The binder covered a largely hydrophobic surface of a DUF1285 domain-containing protein from Pseudoteredinibacter, where helices meet strands and neighbouring loops contribute charged side chains. All the structures and binding effects described here were computed, so they are plausible estimates rather than measurements.

Target sequence: MPSRNYQLRPMLDPEQLSQAIQQAAEPGKRPPVHLWNPDFSGDIDIRIAADGMWYHEGDPIKRLPLRALFASILKREGDDYFLVTPVEKWRITVERQVFSLNQMMELEDDGVYYLEFRNEIGEFVRLDAEHPIWFEEYGNQSVPCIEVRDGLSASLSRSVFYELVNLAQDCEGEMKVFSGGVGCSLGKVY

Starting 65-residue minibinder: MSEEEKAVEEAYEEMEKIGEEHPGNPLVRFLATNPRLFVPFAAQEAGDAKEVAREFLEDVEEFAS

Computed backbone of the complex, before any changes:
């Protein structure tokens, strides 16, 4: 029954702060947002555009380390997206996918070949059976997508998609790429 | 307290002051409420907590302006 935003909430209690810092201090680890279930704090005028750029009150948030931090504390709940800490949760606006992945790498891990997609703020995902590509339709545009983590999806940039098509094999009239031990359809050859 | 630790704490205190001065700005409040979470997390990649704290203070100042 709060009558207003909880703007007077103090900083994290010592145990919560210590735990968050300890986990975040390990290289490559994201903050453990899945452990944080704060009350809804309100809306922040942040918008993630279709190309993956972030805006605050219409102005681009240009500094990469800040965008990387914000991406690391994103949490999806249903059709809503939030920036979360242990004590507060702020809703933002997302136009299409939360990420745009504009780099592709080929790699091998324990003898298995992978295609891995990345962006400049450090989000990445490997194409495999658990992370398939699907296509979203926006008017006449078909956009290749992949789930990165926890309901947070990415679009693959046009350049990445062209690289995929260049790697694809014609499998009985269907263009396929192979990654993580599975084939992934990119569509039919007409 | 080392000179580096003093500089980081001064940056935290300045961010908190800016947050108190901008109660109607959710982003400024969000950043200013959590600098002791955000700065150490960002510093694990950058390796320089003093510089990271300074950069975050600049972000808060920019969003508040």

The binder's second helix made most of the contacts, while its third lay against the target around R63 and L66. Each candidate was made from the reference, the best design so far, and compared with it.

## Candidate 1: F56E

Binder F56, in the third helix, rested against target L66 and L69. With glutamate there, predicted binding was sharply reduced. No reliable pose emerged, probably because a charge is poorly accommodated beside these leucines.

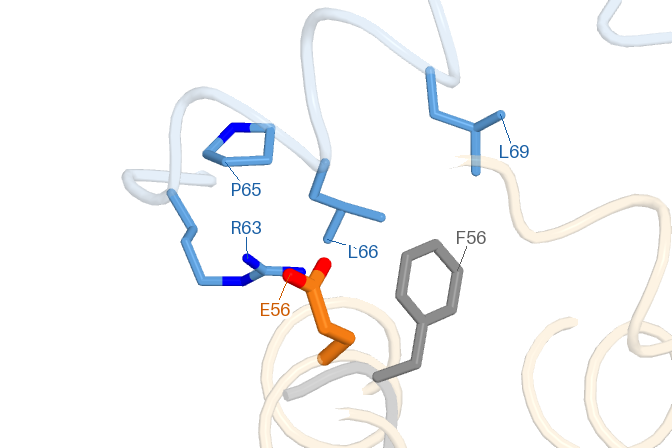
F56E overlaid on the reference pose near target L66 and L69, with the old side chain gray, the new one orange and target residues blue. Dashes in these pictures mark polar contacts in a single prediction; only those that persist from model to model count as bonds in the text.

## Candidate 2: F30Y

In the second helix, binder F30 sat in a pocket of target I44, I73, L83, T85, E88 and W90. Tyrosine scored far below the reference. The binder could not be placed with confidence, suggesting that the pocket lacked room or a suitable partner for the hydroxyl.

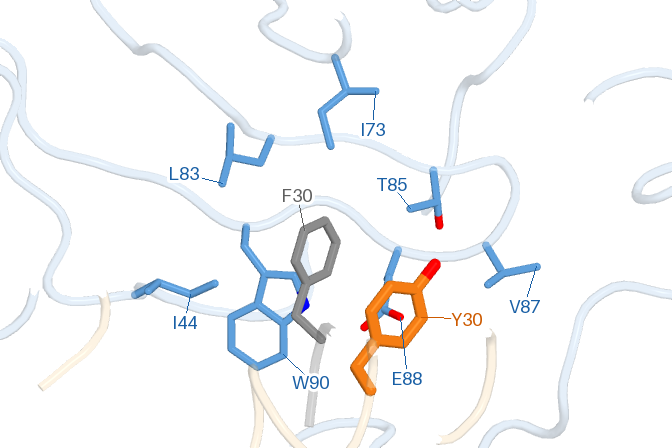
F30Y overlaid on the reference pose among target I73, L83, T85 and W90.

## Candidate 3: Q44W

Farther along that helix, binder Q44 hydrogen-bonded to the backbone of target A24, A25 and E26. Tryptophan brought a large predicted loss. The pose became uncertain; presumably the bulky indole could not reproduce the amide's bonds.

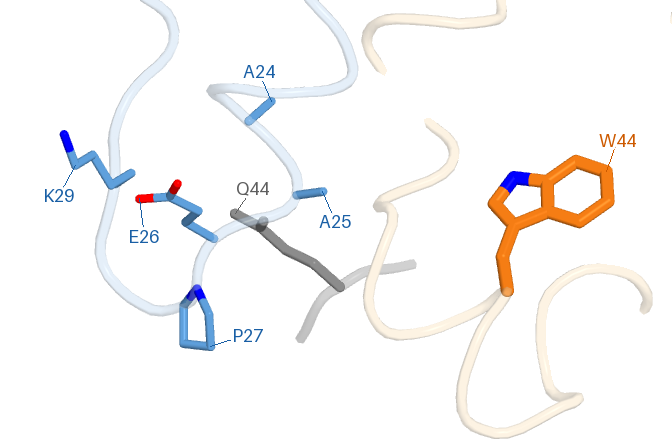
Q44W overlaid on the reference pose beside target A24, A25 and E26.

## Candidate 4: N34Y

Binder N34, midway along the second helix, touched target T85 and hydrogen-bonded to E88. The tyrosine candidate ranked far lower. Its ring met target L12 and P86 instead, apparently a poor exchange for the hydrogen bond.

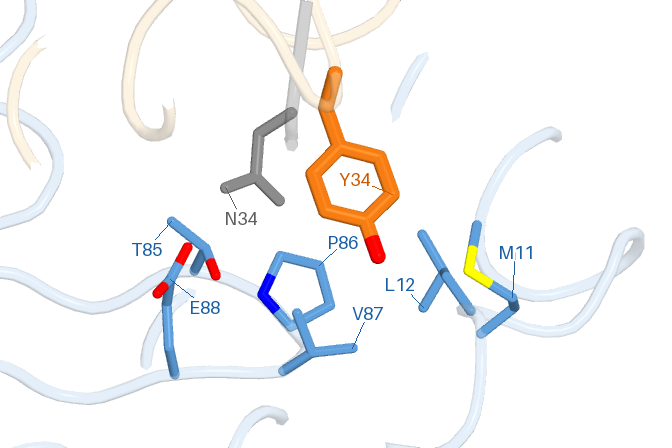
N34Y with target L12, T85, P86 and E88.

## Candidate 5: N34Q

This substitution lengthened binder N34 while keeping the amide group that had bonded to target E88. Predicted binding fell steeply. Glutamine touched target L12 and left both T85 and E88, so the amide's reach seemed to matter.

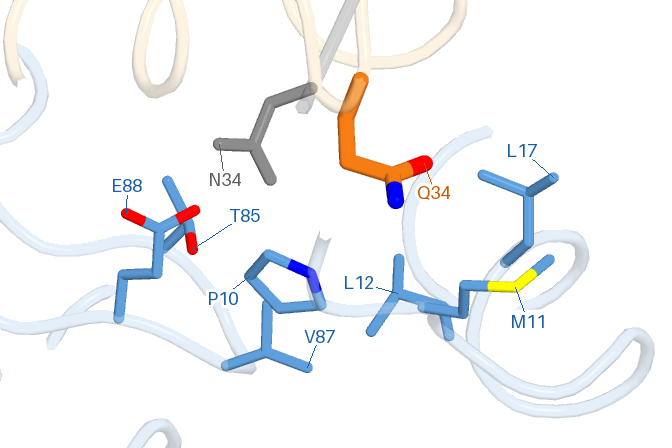
N34Q with target L12, T85 and E88.

## Candidate 6: R36E

Binder R36, in the second helix, leaned on target L17. Reversing its charge gave a large predicted loss. The pose shifted, the glutamate hydrogen-bonded to target Y6, and binder N34 lost its bond to target E88. That wider disturbance may explain the cost.

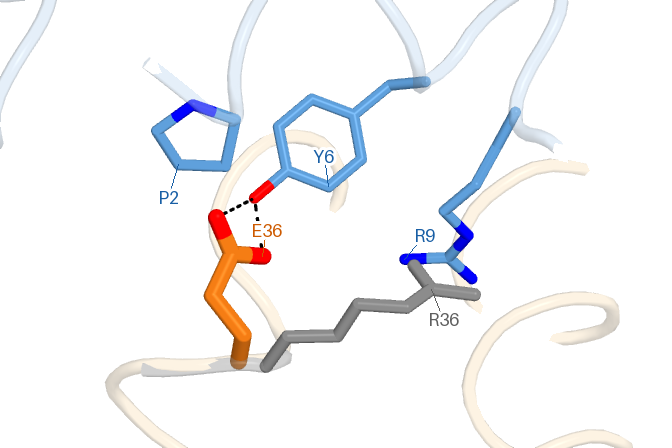
R36E near target Y6 and R9, with the old binder overlaid on the new pose.

## Candidate 7: N34H

Histidine replaced binder N34, the partner of target T85 and E88. It scored far below the reference. The T85 contact survived but the E88 hydrogen bond did not, making that bond's loss a likely common cause for all three substitutions here.

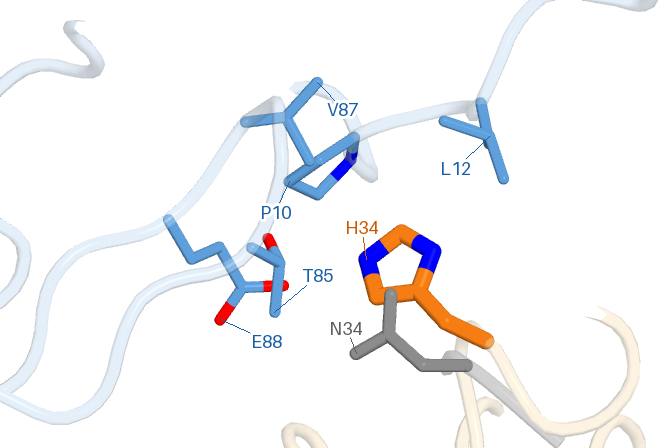
N34H beside target T85 and E88.

## Candidate 8: F30M

Flexible methionine replaced binder F30 in the pocket between target I73, L83 and W90. This candidate was predicted to bind more weakly. Methionine held only target L83 and T85, suggesting that hydrophobicity without the ring's shape filled the pocket incompletely.

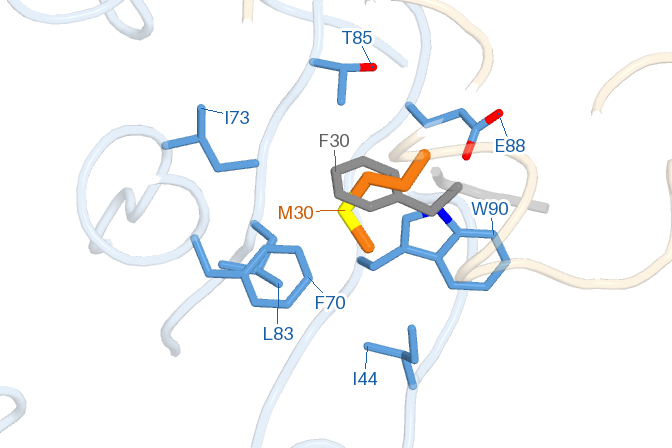
F30M among target I44, I73, L83, T85 and W90.

## Candidate 9: A42L

Binder A42, in the second helix, had no consistent contact with the target. Leucine improved predicted binding, and this candidate became the reference. The longer side chain reached target P65 and L69, probably covering hydrophobic surface beyond alanine's reach. Elsewhere, binder T33 met target R9, while binder F56 let go of target L69.

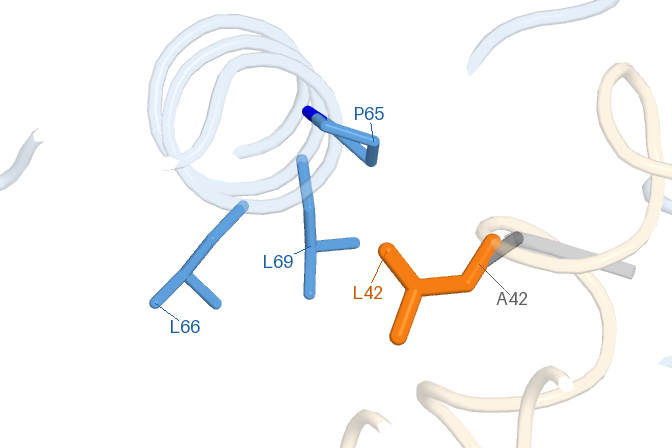
A42L beside target P65, L66 and L69.

## Candidate 10: L27Y

In the reference, now carrying A42L, binder L27 lay early in the second helix against target I44, I46 and H56. Tyrosine ranked far lower. It kept those partners and added target F70, but binder F30, R36 and L37 each lost contact with a neighbour. The rigid ring may have unsettled the helix's fit.

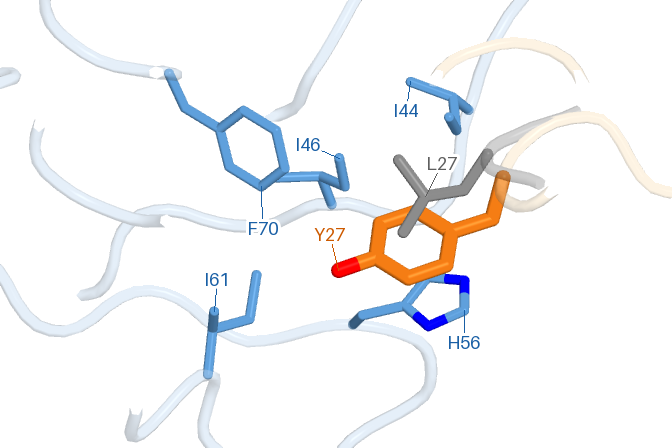
L27Y among target I44, I46, H56 and F70.

## Candidate 11: D59A

Binder D59, in the third helix, touched target L66 and formed a salt bridge with R63. Alanine reduced predicted binding. It still touched R63, but the bridge was gone, as was the one from binder E55. A new bridge from binder E62 apparently did not compensate.

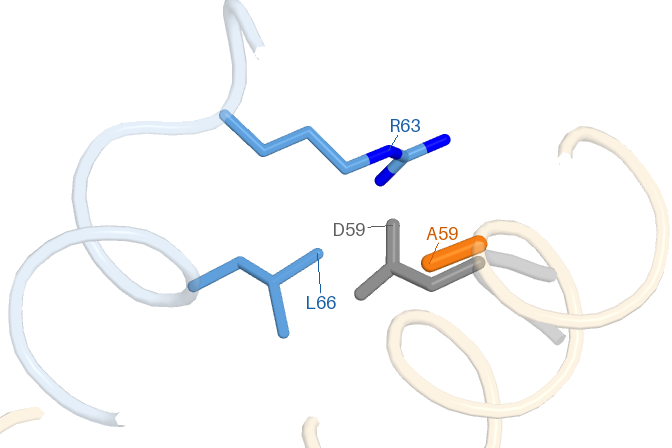
D59A with target R63 and L66.

## Candidate 12: F30S

Serine removed the binder ring enclosed by target I44, I73, L83 and their neighbours. The predicted loss was large. Although serine hydrogen-bonded to target E88 and W90, it probably left most of the hydrophobic pocket empty.

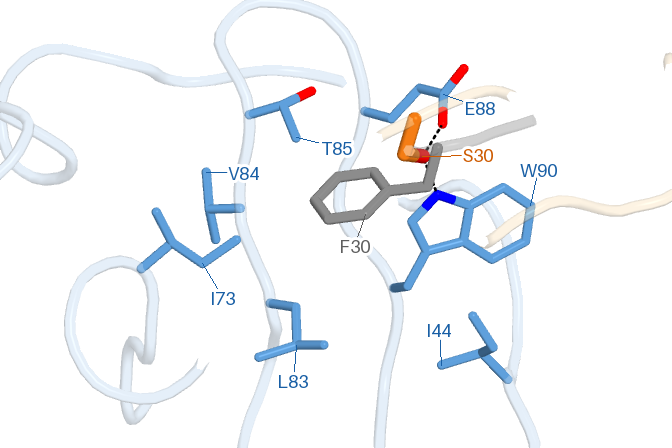
F30S among target I73, L83, E88 and W90.

## Candidate 13: R36H

Histidine took the place of binder R36, which reached target L17. The candidate scored below the reference. Histidine found no lasting partner, and binder T33 parted from target R9. Together with R36E, this suggested a role for arginine's length or positive charge.

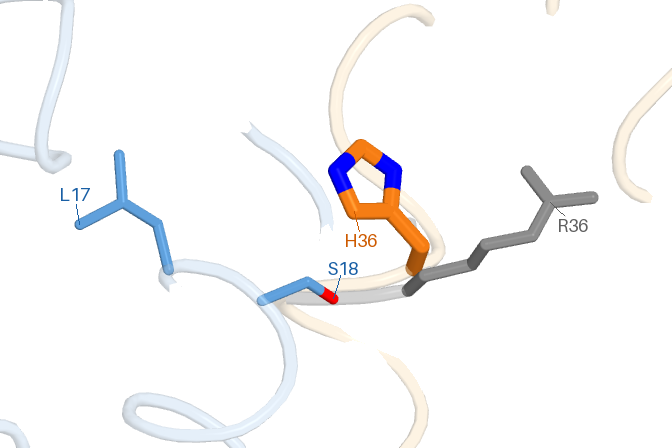
R36H near target L17 and S18.

## Candidate 14: Q44D

In this reference, binder Q44 hydrogen-bonded to the backbone of target A24, E26 and K29. Aspartate was predicted to bind much more weakly. It only grazed target A25 and P27. Being shorter and unable to donate hydrogen bonds, it was probably ill suited to backbone carbonyls.

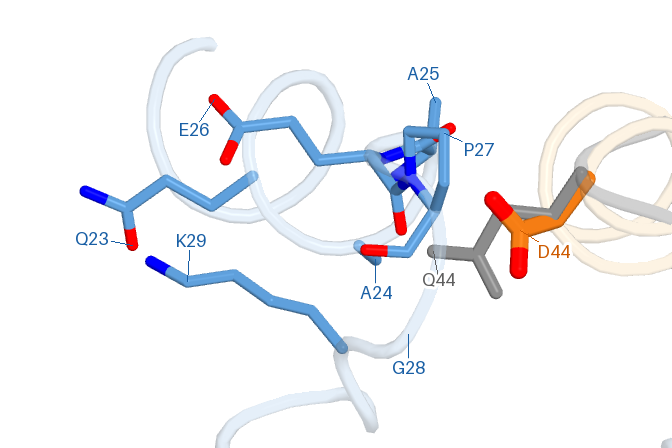
Q44D beside target A24, A25, E26, P27 and K29.

## Candidate 15: L27M

Methionine replaced binder L27 against target I44, I46 and H56. Predicted binding was essentially unchanged, and the reference kept leucine. Methionine retained those contacts and added target F70, just as tyrosine had. Its partners therefore did not explain the difference, though a slim, flexible chain may fit more easily.

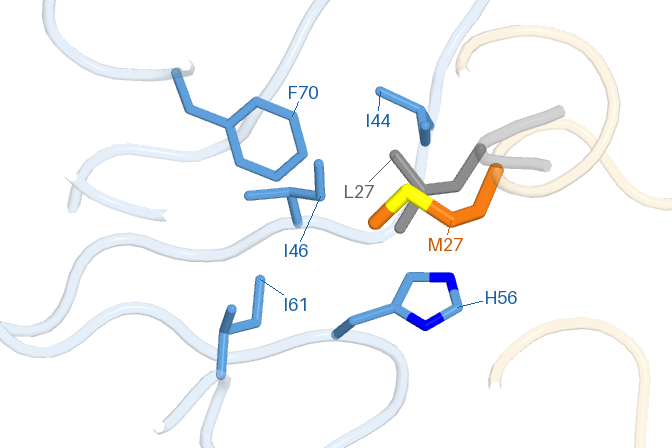
L27M among target I44, I46, H56 and F70.

## Candidate 16: L42K

Binder L42 covered target P65 and L69. With lysine, the design ranked far lower. Only the L69 contact remained, and binder L27 and F63 lost contacts too. A charge was presumably unwelcome on this nonpolar patch.

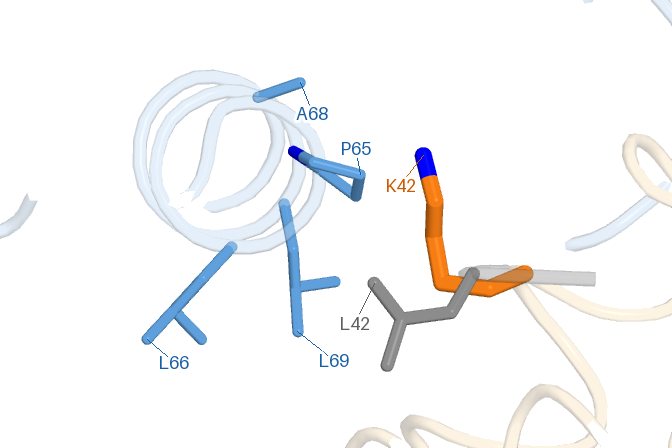
L42K beside target P65 and L69.

## Candidate 17: F63Y

Near the end of the third helix, binder F63 sat against target H56 and L66. Adding a hydroxyl reduced predicted binding. Tyrosine kept L66 but lost H56, perhaps because the ring moved to accommodate its polar tip.

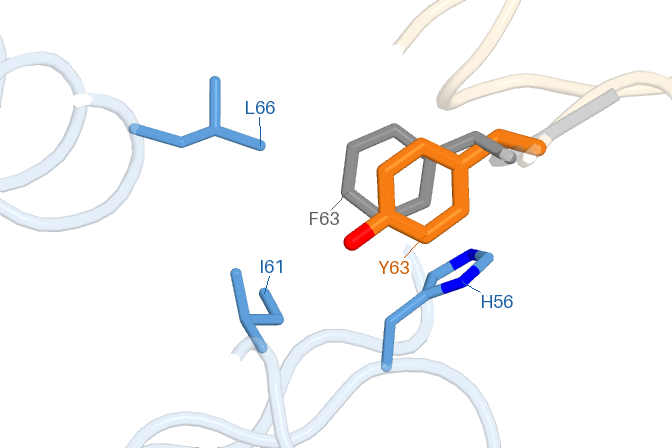
F63Y with target H56, I61 and L66.

## Candidate 18: F41I

Binder F41, in the second helix, touched target A20, Q23, A24 and P31. The isoleucine candidate was predicted to bind more tightly and became the reference. Isoleucine kept A24 and reached target L69, while binder Q44 gained a backbone hydrogen bond to target A25. The smaller, branched side chain may have let this end of the helix seat better.

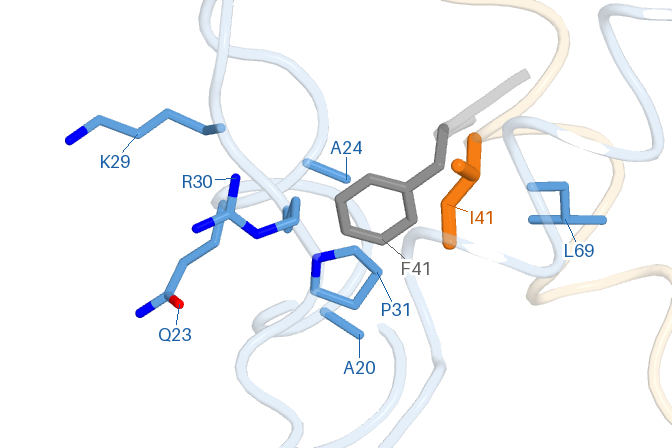
F41I among target A20, A24, P31 and L69.

## What the predictions favor

The best design carried A42L and F41I and ranked far above the starting binder.

Final sequence: MSEEEKAVEEAYEEMEKIGEEHPGNPLVRFLATNPRLFVPILAQEAGDAKEVAREFLEDVEEFAS

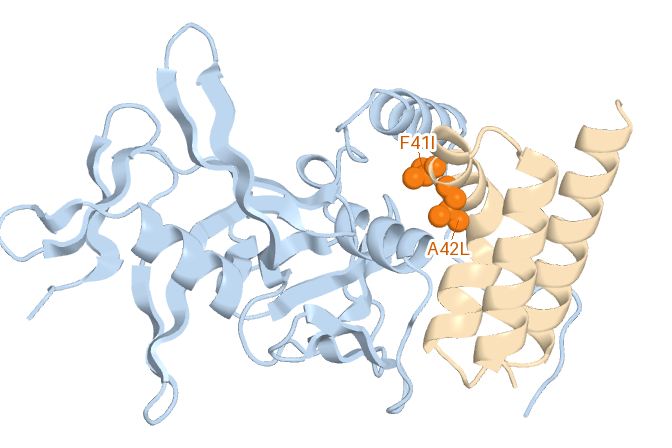
The whole final complex, with the target pale blue, the binder pale orange and the F41I and A42L side chains as orange spheres.

The predictions favor a hydrophobic face on the binder's second helix, anchored by phenylalanine at 30 in the target pocket around I73, L83 and W90. They prefer leucine or methionine at binder position 27, and isoleucine at 41 and leucine at 42 beside target L69. Binder P26, L31, L37, F38 and P40 completed this face but were never varied.

The polar positions call for the right reach and bonding groups: asparagine at binder position 34 for target E88, glutamine at 44 for the target backbone near A24, and aspartate at 59 for target R63. Phenylalanine is favored over tyrosine at binder position 63. Binder R36 and F56 also outranked their replacements, although neither kept a steady target contact in the final model.

The predictions argue against charges beside target L66 and L69 at binder positions 42 and 56, tyrosine in the hydrophobic sites, and replacing the binder's hydrogen-bonding amides. New contacts alone did not ensure a predicted gain; both gains came from fitting aliphatic side chains near target L69 while the pocket and polar anchors stayed engaged.